User: The target is a cupin from Actinomycetes: MFTYAFFVPAGVWDPPHHHCADVHLIVLSGELRLGIGEEFTPSAAETFPSGRFLHVPAGRAHFDGAEVDTVLIGTAVGPWSTEYVSSAWAEGG
The starting antibody Fv, numbered sequentially along each chain, is: VH: QVQLQQSGAELVKPGASVKISCKASGYTFTKDYMNWVKQRPGKGLEWIGQINPYNGRTNYNGKFKGKATLTADKSSSTAYMQFSSLTSEDSAVYFCARSPAKSGNILDYWGQGTTLTVSS VL: DIQMTQTTSSLSASLGDRVSISCRASQDIGRWVNWYQQKPDGTVKLLIHYSNNLVSGVPSRFSGSGFGTDYSLTITNLEQEDIATYFCQQVYDYPWTFGAGTKLEIK

This is the structural model for those sequences.
């Protein structure tokens, strides 16, 4: 199991993608926006304020970003990979 | 350099079908989305829909569901849009435009446009 | 559907001028607005995405701004090549929608 920190600058988004491992995140500061699905629909993103915990299951397509500078603490088990929904490539996971 | 080359102008009769092509080069066709946009003379732009060429999955503007069919041929790096039951309302210039999967909801490269004229 | 309104259909200006083109969304859409240029020959290119991010290769005299419902595209030091129609587009929710366009002419 790995624990790491992410900095998500204000205005930065990651389009629909998924991971080969479960992701557990806590919003340390700022505000995470995250939506479920393979379509990049910002209107459907849920808001996760500081102190919120969230779980993104392995293989669950999602998109995420922030409108304010945001710091996350994440944990995952095993090798990490990111596969974008329109892409055929994947990293080992 | 990314290029989207569309098929030539079409003149068709009402009730006919037409299939417009968009050949992509300069990038991996299956890694990005392809969109289609309608422009009537002197009018704004309407988004018709998009296709993921990797798996064939589509998302249509409800206005064009049942009117337009989007397909893609991986082997030729070509996207297609087919219309059926054409009317004069379908006379327009049609563009294909790419949305990069990693850059989100933008139309970063556009084809040259295909003029469709539906006339009796 | 989210409407994007460009109330100015055409705009006339002189070389070297500064012009601003406005676009209003029918609801709060954050910064999910793109701007496109369509030249008189019909070719279309992306200028600005996410309200104010300038696309690589686009001249720095183009800029975008806005958050919420009101957006603008600004062109400084206007040049002959800037004769075009400019469209805003929202990409906050499907279906994506465009403004009606603002035609820029150089006198």

Model: All structures and binding effects here come from computational prediction, not laboratory measurement.

User: VL W32 rests against target W13, F40 and P42, while VL Y92 contacts P42 and S43. Would switching to VL W32F with Y92N improve predicted binding?

Model: No, it is a large predicted setback, with no reliable binding pose. Shrinking both aromatics probably removes too much packing surface.

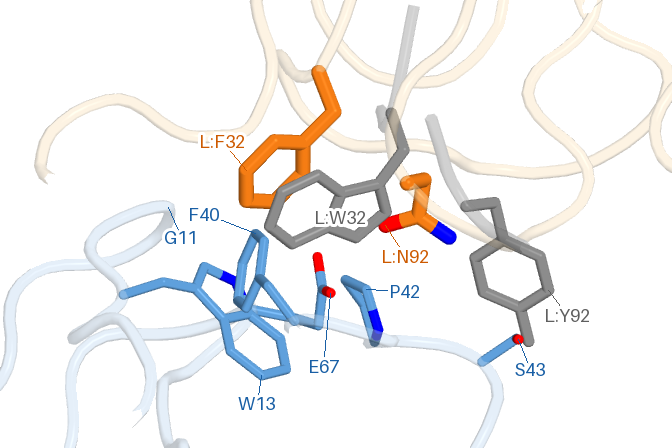
VL W32F and Y92N, with old side chains gray, new ones orange, and target residues including W13, F40 and P42 blue. In every panel, a dashed line is a polar contact in that particular model; the discussion ignores those that don't recur across predictions.

User: VH G104 grazes target P15 and F40, and VL G30 has no steady contact. Does VH G104P with VL G30R gain affinity?

Model: Yes, predicted affinity improves, making this the current lead. The proline packs against P15 and F40 and may stiffen CDR-H3. The arginine forms a salt bridge with target E67 and lies against R33 despite their like charges. Either could outweigh the few contacts lost elsewhere.

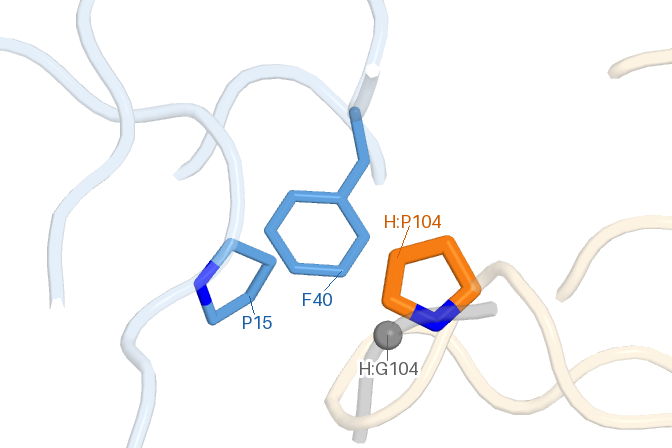
VH G104P beside target P15 and F40.

User: VH N52 has no steady contact, while VH Y54 now contacts target W89 and A90. Is VH N52Q with Y54M an improvement?

Model: No, predicted binding is about the same, so the lead stays. Both new residues only brush target S86. A new salt bridge from VH K31 to target E91 may offset the lost ring.

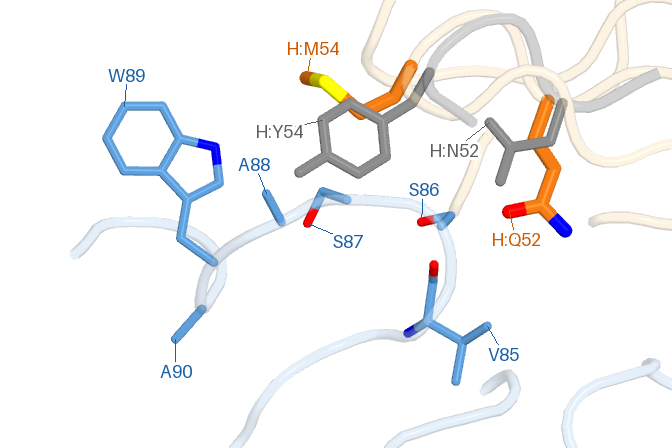
VH N52Q and Y54M near target S86, W89 and A90.

User: Would VH Y54K with VL R30S be better, replacing residues that contact target W89 and E67, respectively?

Model: No, the predicted setback is large. The lysine only grazes target S86, and the serine E67. Losing ring packing and a salt bridge together is the likely cost.

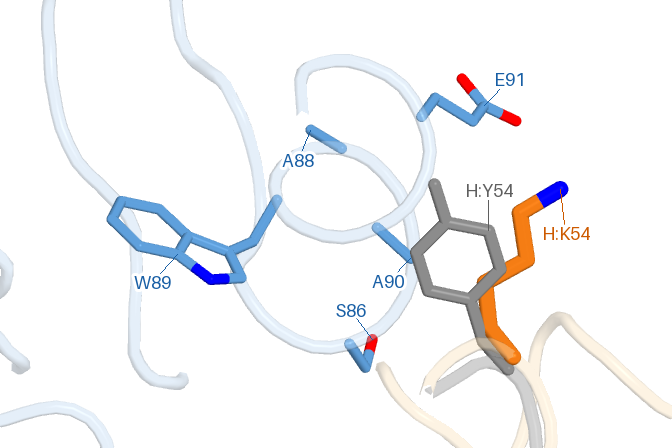
VH Y54K near target S86 and W89.

User: VH P104 sits against target P15 and F40, and VL R30 pairs with E67. Does VH P104L with VL R30L gain affinity?

Model: No, predicted affinity falls sharply, and no dependable pose emerges. Leucine offers neither proline's backbone constraint nor arginine's charge, and either loss could matter.

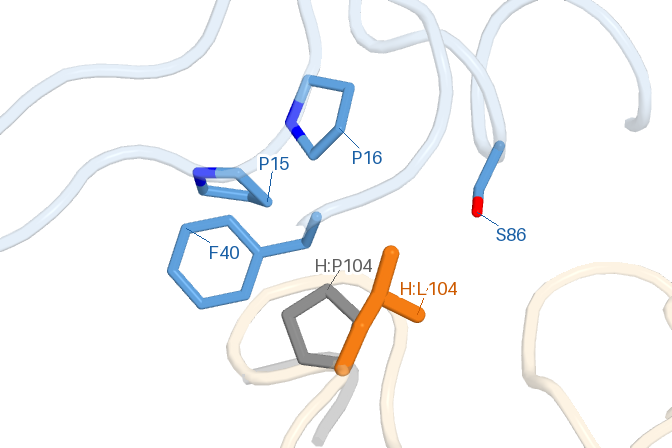
VH P104L near target P15 and F40.

User: Neither VH T30 nor VH N52 steadily touches the target. Does VH T30Q with N52R improve binding?

Model: Yes, it is a predicted improvement and becomes the lead. VH R52 forms a salt bridge with target E39, Q30 skims W89, and VH Y33 and A101 now pack on W89. These gains plausibly outweigh losing the bridge from VH R57 to target E38.

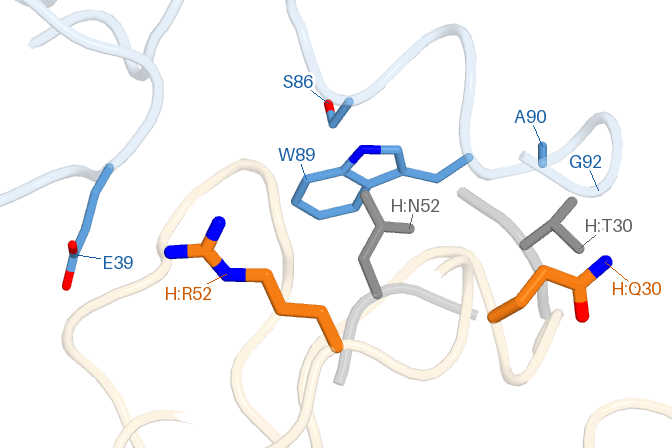
VH T30Q and N52R near target E39 and W89.

User: VH S99 lacks steady contact, and VL V91 grazes target P42. Would VH S99R with VL V91A beat the current lead?

Model: Yes, the model favors it, and both mutations carry forward. VH R99 bridges to target E39 and hydrogen-bonds to the F40 backbone, while VL A91 still grazes P42. VH Q50 also gains a hydrogen bond to E39, and VL Y94 one to F40. This richer polar network probably helps, though neither mutation is tested alone.

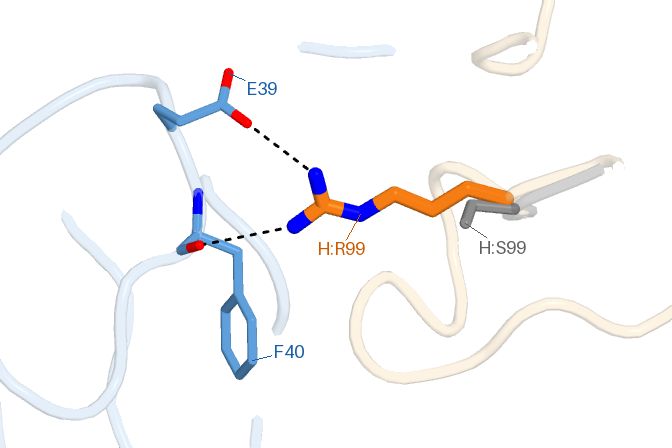
VH S99R beside target E39 and F40.

User: VL R30 pairs with target E67, and VL D93 hydrogen-bonds to S43. Does VL R30H with D93S gain affinity?

Model: No, predicted affinity drops steeply, without a trustworthy pose. Shorter, largely neutral side chains may be unable to sustain those interactions.

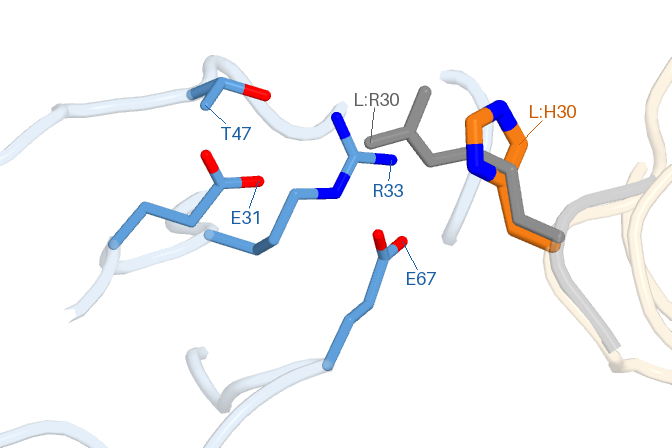
VL R30H, overlaid on the earlier design's pose, near target R33 and E67.

User: VH N105 brushes target F40, and VL Y50 rests on G11. Is VH N105W with VL Y50L an improvement?

Model: No, it is a predicted regression. The tryptophan packs on target W13 and F40, and the leucine keeps G11. VH Q50 loses its bond to target E39, but other polar contacts appear, so the contacts do not clearly explain the decline.

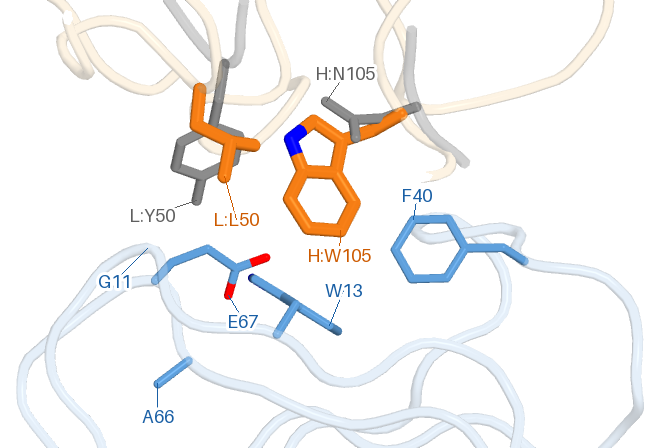
VH N105W and VL Y50L near target G11, W13 and F40.

User: VL Y94 hydrogen-bonds to target E39 and F40 and lies against T41. Would VL Y94I help, together with R30W replacing the partner of target E67?

Model: No, it is a major predicted setback. The tryptophan touches E67 but cannot balance its charge, and the isoleucine loses steady contact. Removing polar interactions at both sites probably hurts.

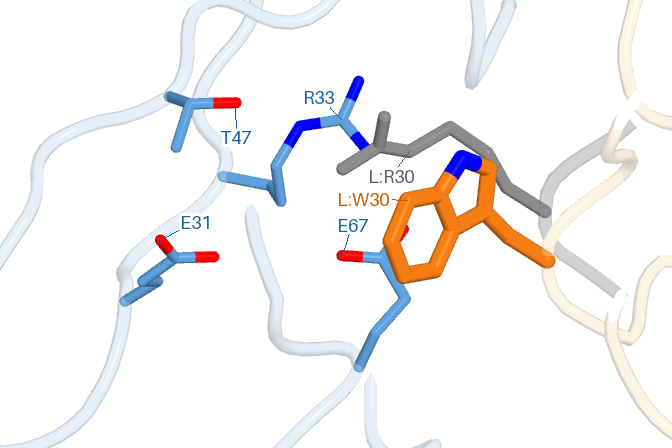
VL R30W near target R33 and E67.

User: VH Y54 leans on target W89, and VH P104 on P15 and F40. Does VH Y54Q with P104W gain affinity?

Model: No, computed affinity is far lower, and the pose is uncertain. Tryptophan may crowd the proline's niche, while glutamine gives up aromatic packing.

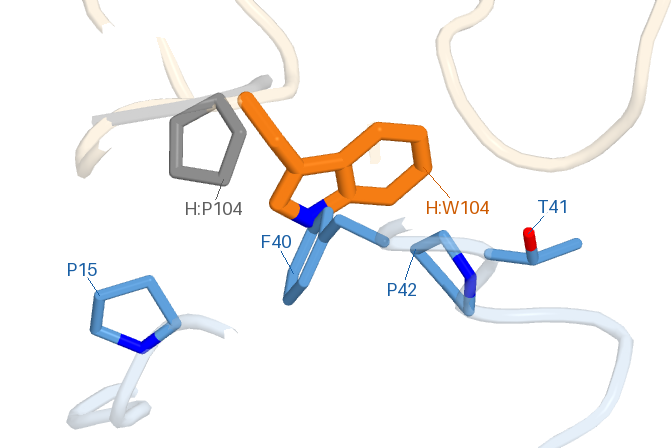
VH P104W, overlaid on the earlier design's pose, near target P15 and F40.

User: Is VL R30G with Y94N an improvement, changing the residues that meet target E67 and E39?

Model: No, predicted binding is worse. The glycine has no steady contact, and the asparagine just reaches target T41. VH R99 also loses its bridge to E39, and new hydrogen bonds elsewhere apparently cannot compensate.

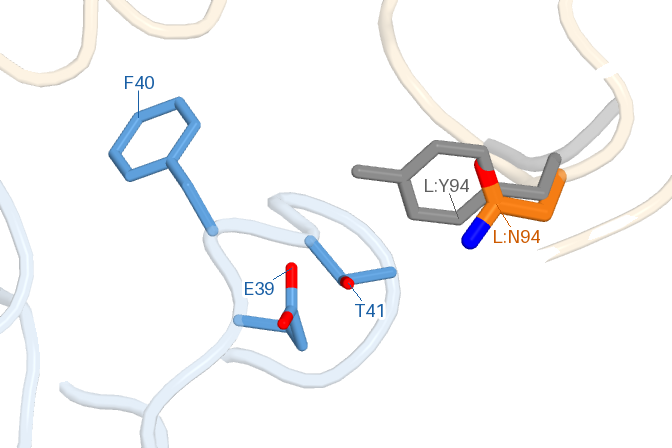
VL Y94N near target E39, F40 and T41.

User: VH P104 covers target P15 and F40, and VL Y50 covers G11. Would VH P104T with VL Y50S make a better lead?

Model: No, it is predicted to be much weaker. The threonine keeps F40 but loses P15, and the serine loses steady contact. Reduced packing at both sites is a plausible cause.

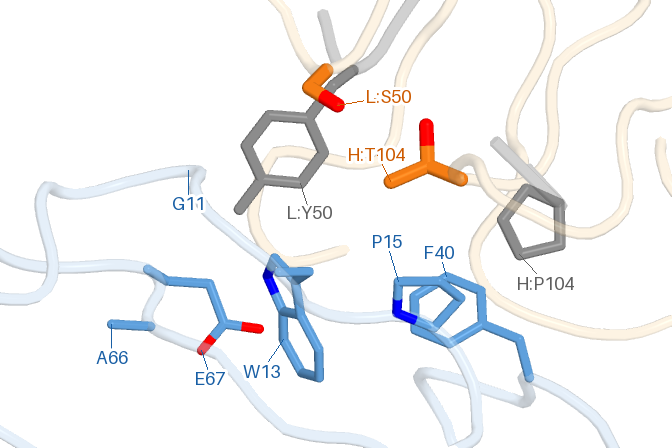
VH P104T and VL Y50S near target G11, P15 and F40.

User: VH Y33 packs against target W89, and VL Y94 against E39 and T41. Does VH Y33T with VL Y94Q gain affinity?

Model: No, predicted affinity is essentially unchanged, so the lead stays. The threonine barely reaches W89, and the glutamine E39. The contacts do not explain this tolerance, but it suggests that losing VL R30 mattered in the earlier Y94 mutants.

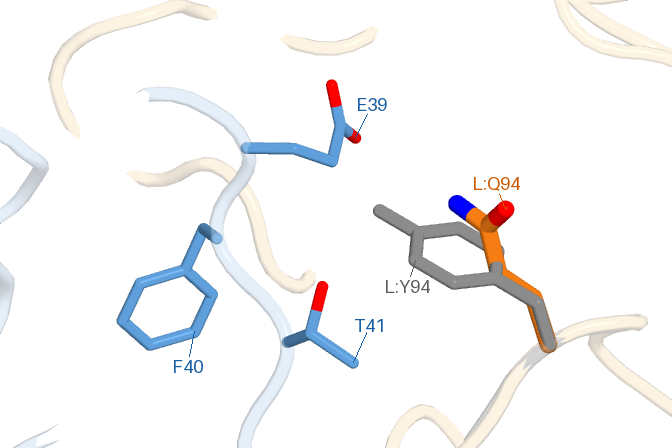
VL Y94Q near target E39, F40 and T41.

User: VH Q30 skims target W89 and G92, and VH A101 packs on W89. Does VH Q30F with A101K improve binding?

Model: No, the prediction is a regression. The phenylalanine has no steady contact, the lysine only brushes target P15, and VH Y33 and R52 lose W89. A long, charged side chain may disrupt the packing that alanine allows.

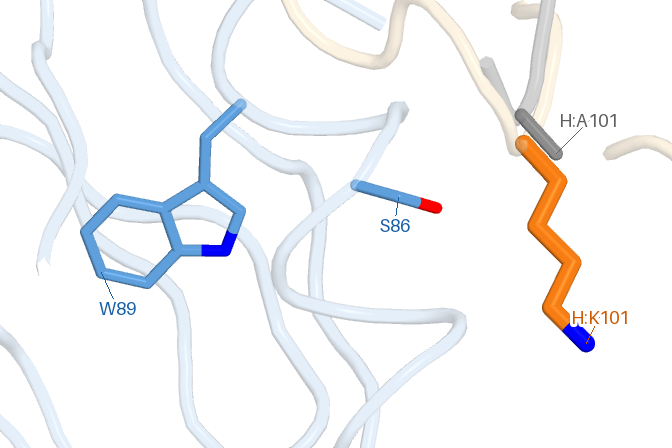
VH A101K near target S86 and W89.

User: VH Q30 lightly touches target W89, and VL D93 hydrogen-bonds to S43. Would VH Q30V with VL D93Q improve on the lead?

Model: No, it is a large predicted setback, with no credible pose. Both mutants replacing D93 fare this way, hinting that its bond to S43 matters, though each includes another mutation.

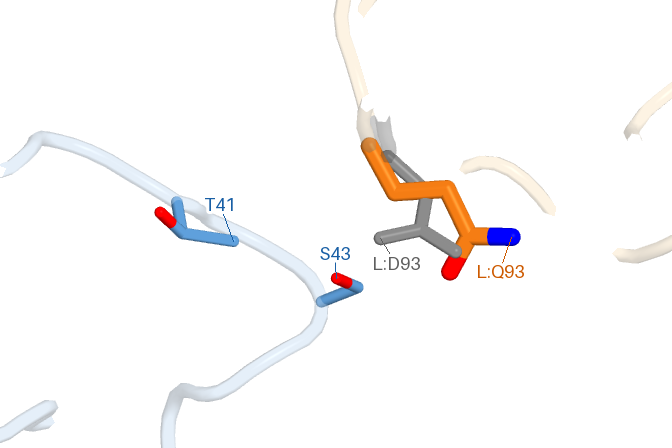
VL D93Q, overlaid on the earlier design's pose, near target T41 and S43.

User: Which design is best overall, and what does this target want?

Model: The best carries VH T30Q, N52R, S99R and G104P with VL G30R and V91A. It is predicted to bind far better than the start, with a confidently modelled interface: VH: QVQLQQSGAELVKPGASVKISCKASGYTFQKDYMNWVKQRPGKGLEWIGQIRPYNGRTNYNGKFKGKATLTADKSSSTAYMQFSSLTSEDSAVYFCARRPAKSPNILDYWGQGTTLTVSS VL: DIQMTQTTSSLSASLGDRVSISCRASQDIRRWVNWYQQKPDGTVKLLIHYSNNLVSGVPSRFSGSGFGTDYSLTITNLEQEDIATYFCQQAYDYPWTFGAGTKLEIK

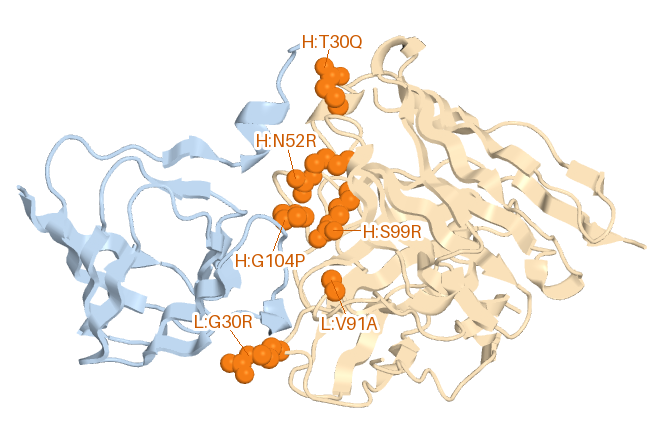
The final complex, with the target pale blue, the binder pale orange and side chains that differ from the start as orange spheres.

The predictions favor arginines facing the target's acidic loop residues: VH R52 and R99 at E39, and VL R30 at E67. They also favor compact VH P104 against target P15 and F40, and small VH A101 beside W89. The aromatics VL W32, Y50 and Y92 appear worth keeping over target G11, W13, F40 and P42, as does VL D93 for hydrogen bonding to S43.

VH Y33, VH Y54 and VL Y94 seem more negotiable, each tolerating one replacement. The predictions argue against replacing VL R30, D93 or VH P104, shrinking those VL aromatics, or placing lysine at VH 54 or 101. Because every mutant changes two positions, these single-residue preferences remain inferences.